# Reading a Two-Helix Interface on a LuxR-Family Regulator

## The surface and the starting binder

The binder covers a shallow, largely nonpolar groove on its target, bordered by a flexible loop on one side and an acidic residue on the other. The target is a probable transcriptional regulator of the LuxR family from Actinomycetes, a family known for binding DNA through a helix-turn-helix domain. The binder is a 93-residue miniprotein that meets this groove with two helices, helix 1 and helix 4.

Target sequence: MLVAERETPAPYDLTVRELQIVTLLAVGASNPEIADALVVSRRTVSTHVEHILAKLAVASRAEVAALAAREGLRFIQRSAHSSL

Starting binder sequence: SKLEFRLRQYLDFLKSLAHSQFPKSEAKKVNDFMDELRDELFSVIKKHDDLKIIKREMSDIIDKYFDKYFGDYNSENLKILYAIFKIAVKKLQ

Co-folded model of the target and the binder:
């Protein structure tokens, strides 16, 4: 049986959007910078960060960044077998 | 130096991230991109002492190599990847 996977499973039950935000946090992005990069409002970013903290069971953005670096969290999205 | 150490850590992370965005068939292209980018970014550190100048030149180098290797690409994931590279250099300390 062939298993077709279109994306790497998201760790810690993170959505694709949440994983993108975790990656941006890992490089030190501020909420305004995350909002600009993802083309969303700052309030949307704040809500996502709160959900990420809860899902990762950590207390701060600094802990998210450390976890991302230690565990290799990254975003992956492939909508087809050809890249972009 | 401490700046070089942090740049190396960022580049290791960014290389892994870049590879995750492309299929294996493009792995050589991603490696070539990262190798050239790395060499020029470290060259900037060796040429300058002013962190503001270093960051400005690194940002320009990122633009140069994203355009060279991926300039004909137009995807949300590539735009996010580009933003991550630019922010990483902006936050370099």

All structures here are computed, and so is every effect on binding, judged from how well a structure prediction model rates the interface; nothing is measured.

The target's Leu19, Thr23, Leu24 and Val27 line the groove, its Gly72 to Arg78 stretch forms the loop side, and its Glu33 supplies the negative charge. In the starting model, the binder's Phe13 and Leu17 on helix 1 and Ile80, Ile84 and Ile87 on helix 4 fill the groove, while its Lys90 and Lys91 pair with Glu33. This starting design is the first incumbent.

## The acidic corner at Glu33

The first mutant carries K90R, near the end of helix 4. It is predicted to be tolerated, with no real change in binding, so the incumbent stays. Lys90 forms a salt bridge with the target's Glu33, and Arg90 forms the same one. The likely reason is that both side chains are long and positively charged.

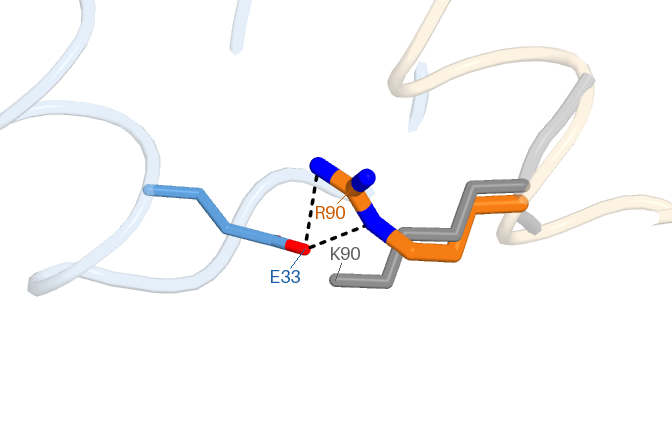
Close-up of K90R, with the old side chain in gray, the new one in orange and the target's Glu33 in blue. Dashes in these pictures mark polar contacts in a single prediction; some don't hold up in repeat predictions, and the text doesn't count them.

## The middle of helix 1, over Leu19 and Thr23

L17Y changes a residue in the middle of helix 1. It is computed to be favorable and becomes the new incumbent. Leu17 touches the target's Thr23, Arg74 and Phe75; Tyr17 instead rests against Leu19 and Thr23. The whole pose shifts: the binder's Tyr10 now reaches Val27 and its Phe13 reaches Ala68, while Gln21 gives up its contacts with Phe75. A single aromatic ring may suit this mostly nonpolar patch, though the shift makes it hard to credit any one contact.

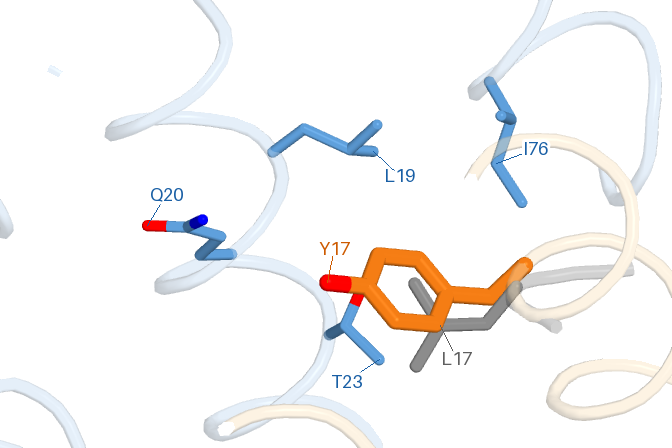
Close-up of L17Y, with the old binder laid onto the new pose and the target's Leu19, Gln20, Thr23 and Ile76 drawn.

The next mutant combines Y17E + E76Q, pairing the helix 1 position with one on helix 4. It is far less likely to bind, by the model, and is dropped. Glu17 keeps Thr23 but loses Leu19, and Gln76 can no longer form the salt bridge that Glu76 makes with the target's Arg17. Placing a negative charge on a nonpolar patch is a plausible cost, but the two mutations are not separated here.

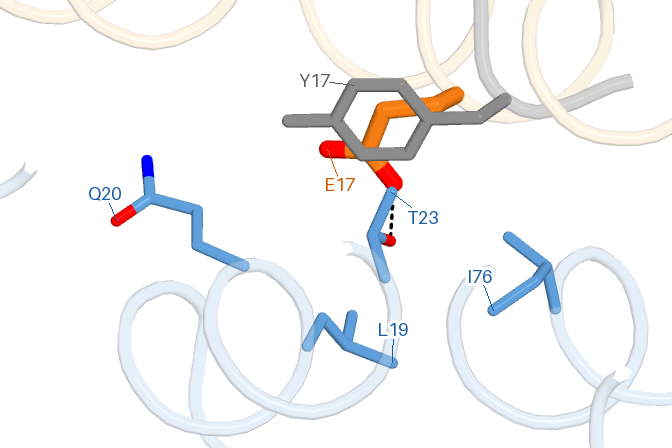
Close-up of Y17E, with the target's Leu19, Gln20, Thr23 and Ile76 drawn.

Y17R tests the opposite charge at the same position, this time alone. It is predicted to be severely damaging, and Tyr17 remains. The binder's Arg17 still touches the target's Leu19 and Thr23, so a count of neighbors would miss the problem. The charge itself may be poorly suited to this patch. The binder's Glu76 also loses its salt bridge with the target's own Arg17.

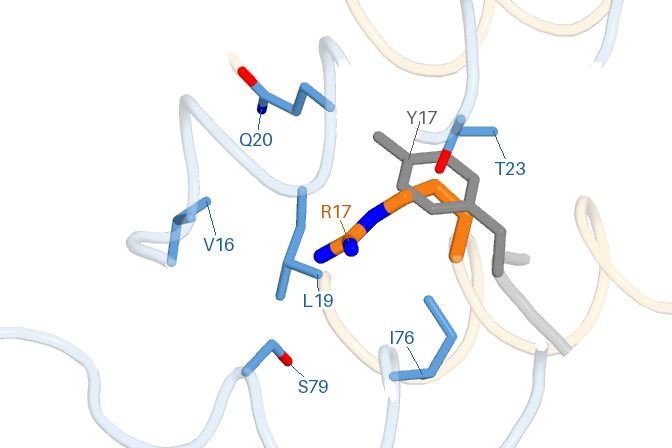
Close-up of Y17R, with the target's Val16, Leu19, Gln20, Thr23, Ile76 and Ser79 drawn.

K15R sits two residues earlier on helix 1. It is computed to be neutral, and the incumbent is unchanged. Neither Lys15 nor Arg15 holds a steady contact with the target, and the swap preserves the positive charge, so little change is expected.

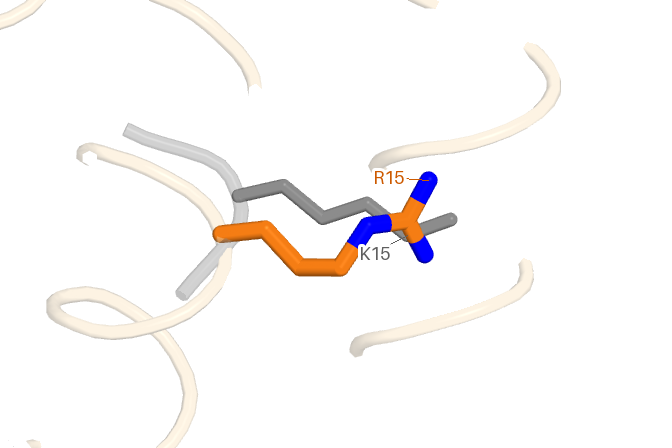
Close-up of K15R, where no target residue is close enough to be drawn.

## The helix 4 ridge over Leu24

K24H + I84W changes a loop residue and a groove-facing residue of helix 4. Together they are predicted to weaken binding, and neither is kept. Residue 24 has no steady target contact before or after. Ile84 packs against the target's Thr23, Leu24 and Val27; Trp84 keeps all three and adds a side-chain hydrogen bond to the backbone of Thr23. The contacts therefore do not explain the loss. Trp is much bulkier than Ile, which may strain the fit, but that is only a guess.

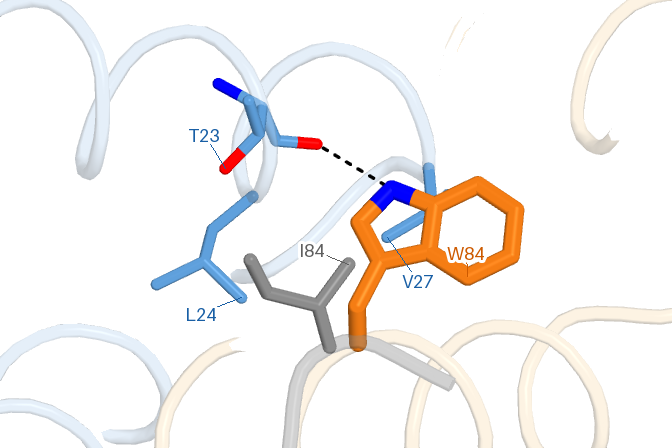
Close-up of I84W, with the target's Thr23, Leu24 and Val27 drawn.

## Helix 1 and the loop around Leu73

F13V + S20R changes two helix 1 positions at once. The pair is predicted to strengthen binding, and both mutations are carried forward in the new incumbent. Val13 keeps most of Phe13's nonpolar neighbors, including the target's Thr23, Ala26 and Ala68, and exchanges Ile76 for Leu73. Ser20 hardly meets the target, whereas Arg20 packs against Leu19, Ile76 and Arg78 and its side chain hydrogen-bonds to the backbones of Leu73 and Ile76. Those added contacts may outweigh the nearby like charge of Arg78. The binder's Glu76 loses its salt bridge here too, yet the prediction improves. How much each mutation contributes is unknown.

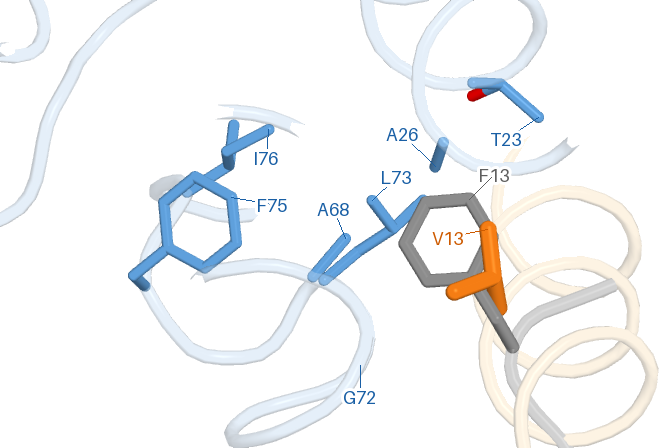
Close-up of F13V, with the target's Thr23, Ala26, Ala68, Gly72, Leu73, Phe75 and Ile76 drawn.

Y17W + K91S returns to the helix 1 aromatic and also alters the end of helix 4. The model calls the combination strongly unfavorable, and the incumbent holds. Tyr17 had been packing against the target's Leu19, Gln20 and Thr23, and Lys91 had been pairing with Glu33. For the mutant, the model gives no placement reliable enough to interpret, so the contacts cannot say whether the larger Trp, the lost positive charge or both are responsible.

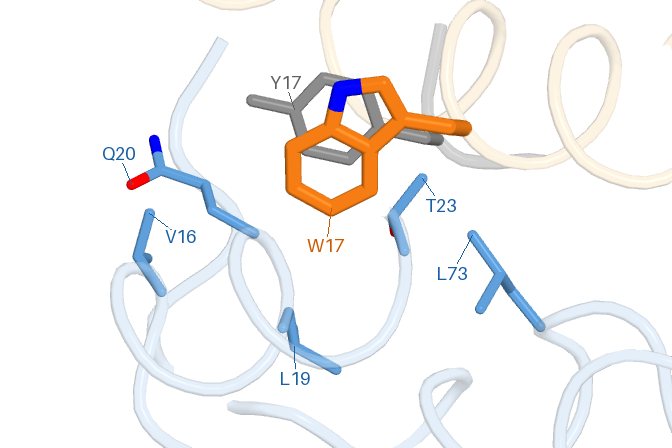
Close-up of Y17W, with the target's Val16, Leu19, Gln20, Thr23 and Leu73 drawn.

H19R lies beside Arg20 on helix 1. It is predicted to be tolerated, without a gain, so His19 stays. His19 makes only a faint contact with the target's Arg78, and Arg19 makes none that lasts. With so little interaction at stake, a flat result is unsurprising.

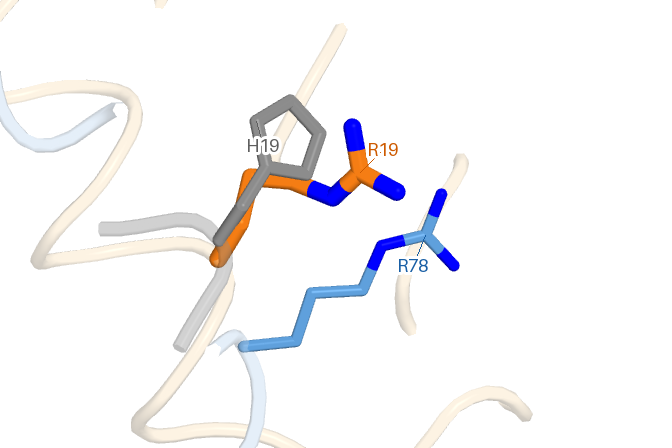
Close-up of H19R, with the target's Arg78 drawn.

V13A + Y17A trims two groove-facing side chains of helix 1 to Ala. The pair is computed to be very unfavorable and is rejected. Ala13 keeps only Leu73 of Val13's five neighbors, and Ala17 keeps only Thr23 of Tyr17's three. Arg20 also loses its hydrogen bond to the backbone of Leu73. The probable reason is lost nonpolar surface, although the two positions cannot be ranked from this mutant.

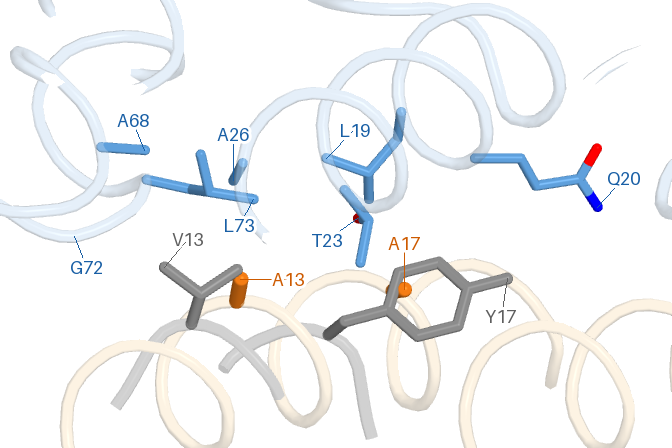
Close-up of V13A + Y17A, with the target's Leu19, Gln20, Thr23, Ala26, Ala68, Gly72 and Leu73 drawn.

Y10M + Q21Y changes helix 1 near both ends. It is much less likely to bind, by the model, and the incumbent remains. Tyr10 packs on the target's Val27 and its side chain hydrogen-bonds to that residue's backbone; Met10 retains only a trace of contact. Tyr21 gains a hydrogen bond to Gln20 and packing on Leu84, but these do not rescue the mutant. Met cannot replace the Tyr hydroxyl's hydrogen bond, which may matter, though Tyr21 could also be at fault.

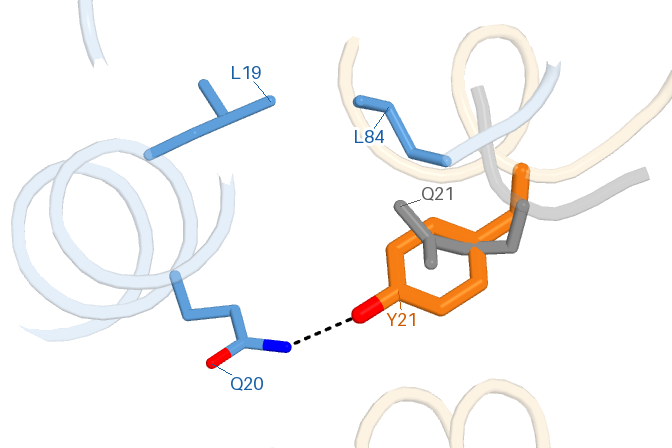
Close-up of Q21Y, with the target's Leu19, Gln20 and Leu84 drawn.

## Residue 17 and its partners

Y17F + K91Q removes a hydroxyl from helix 1 and a charge from helix 4. The model finds binding essentially unchanged, so the incumbent is kept. Phe17 packs on the same Leu19, Gln20 and Thr23 as Tyr17. Gln91 replaces the salt bridge to the target's Glu33 with a hydrogen bond. The retained aromatic ring and polar link plausibly account for the tolerance, barring two effects that cancel.

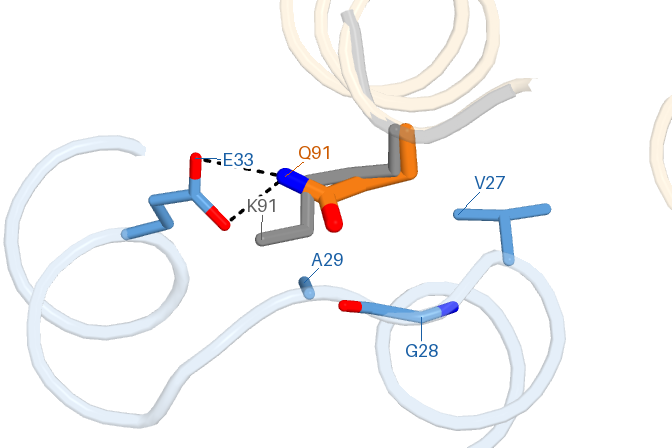
Close-up of K91Q, with the target's Val27, Gly28, Ala29 and Glu33 drawn.

S16L + Y17A enlarges one helix 1 side chain and shrinks its neighbor. The result is predicted to be damaging, and both mutations are discarded. Ser16 packs on the target's Leu73, but Leu16 only grazes Leu19; Ala17 again keeps just Thr23. The pose shifts, and Arg20 loses contacts with Leu73 and Ile76. Less aromatic surface at position 17 is one likely contributor, but Leu16 may be another.

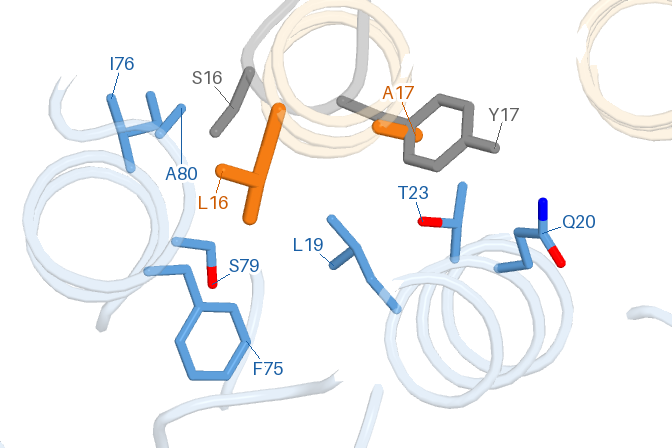
Close-up of S16L + Y17A, with the target's Leu19, Gln20, Thr23, Phe75, Ile76, Ser79 and Ala80 drawn.

## The rim of the interface

F22T lies in the loop after helix 1. It is computed to be neutral, and Phe22 stays. Phe22 only skims the target's Ser82, while Thr22 packs on Leu84, as do the binder's Phe70 and Tyr73. These extra contacts bring no predicted benefit, perhaps because they lie at the edge.

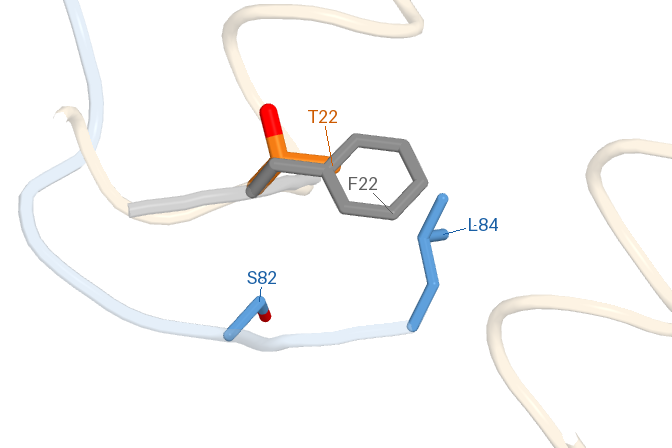
Close-up of F22T, with the target's Ser82 and Leu84 drawn.

K90P revisits the acidic corner. It is predicted to weaken binding, and Lys90 is retained. Pro90 has no steady target contact, so the salt bridge with the target's Glu33 disappears. Lys91 gains a side-chain hydrogen bond to the backbone of Gly28 but no longer packs on Glu33. Losing the positive charge is a likely cause.

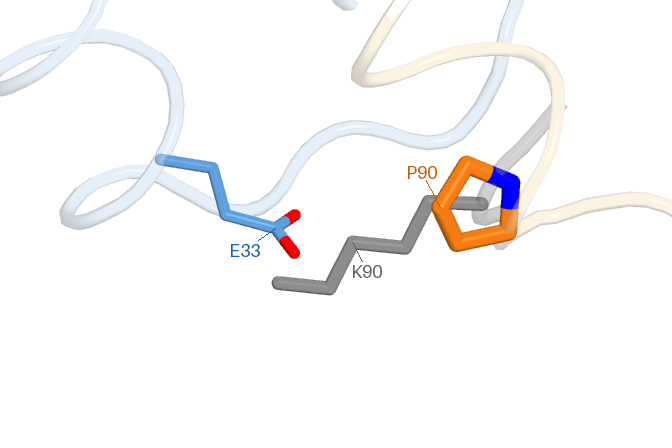
Close-up of K90P, with the target's Glu33 drawn.

D12N removes a negative charge from helix 1. It is predicted to be tolerated, and the incumbent does not change. Neither Asp12 nor Asn12 makes a steady contact with the target, which fits the flat result.

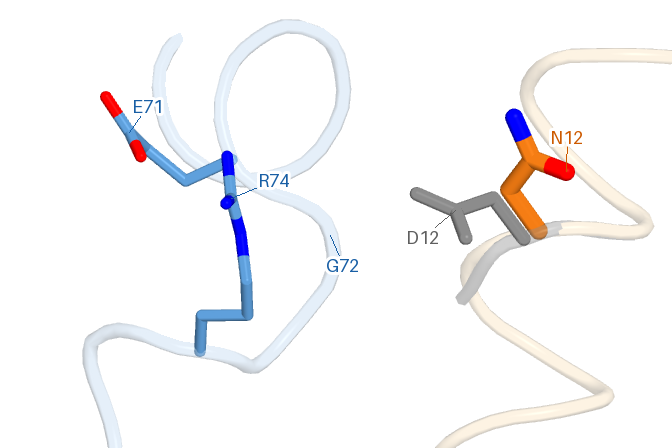
Close-up of D12N, with the target's Glu71, Gly72 and Arg74 drawn.

## The resulting interface

The overall best design is the starting binder with L17Y + F13V + S20R, and it is predicted to bind better than the start.

Final binder sequence: SKLEFRLRQYLDVLKSYAHRQFPKSEAKKVNDFMDELRDELFSVIKKHDDLKIIKREMSDIIDKYFDKYFGDYNSENLKILYAIFKIAVKKLQ

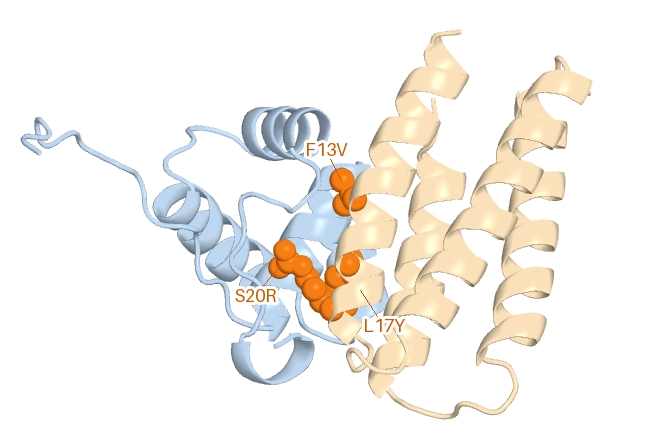
The whole final complex, with the target in pale blue, the binder in pale orange and the side chains that differ from the start as orange spheres.

## What this target wants from a binder

The predictions favor a helix 1 that lays nonpolar and aromatic surface into the groove. Position 17 is the clearest case: Tyr improves on Leu, and Phe appears equivalent in a paired mutant. Arg fails by itself, and Glu, Ala and Trp appear only in losing combinations. Position 13 accepts Val, while Ala there is suspect but not isolated. Tyr10 looks worth keeping for its contacts with the target's Val27.

Along the loop, Arg20 offers both packing and hydrogen bonds to the target's backbone, although its benefit is inseparable from that of Val13. On helix 4, Ile84 is the safer choice over Trp, again with some doubt because K24H came along.

At the target's Glu33, position 90 wants a long, positive side chain: Lys and Arg serve equally, and Pro does not. Position 91 seems to allow Gln. Substitutions that touch little, at positions 12, 15, 19 and 22, leave the prediction flat. What to avoid, above all, is a charge at position 17, and with it the assumption that more contacts always mean a better predicted binder.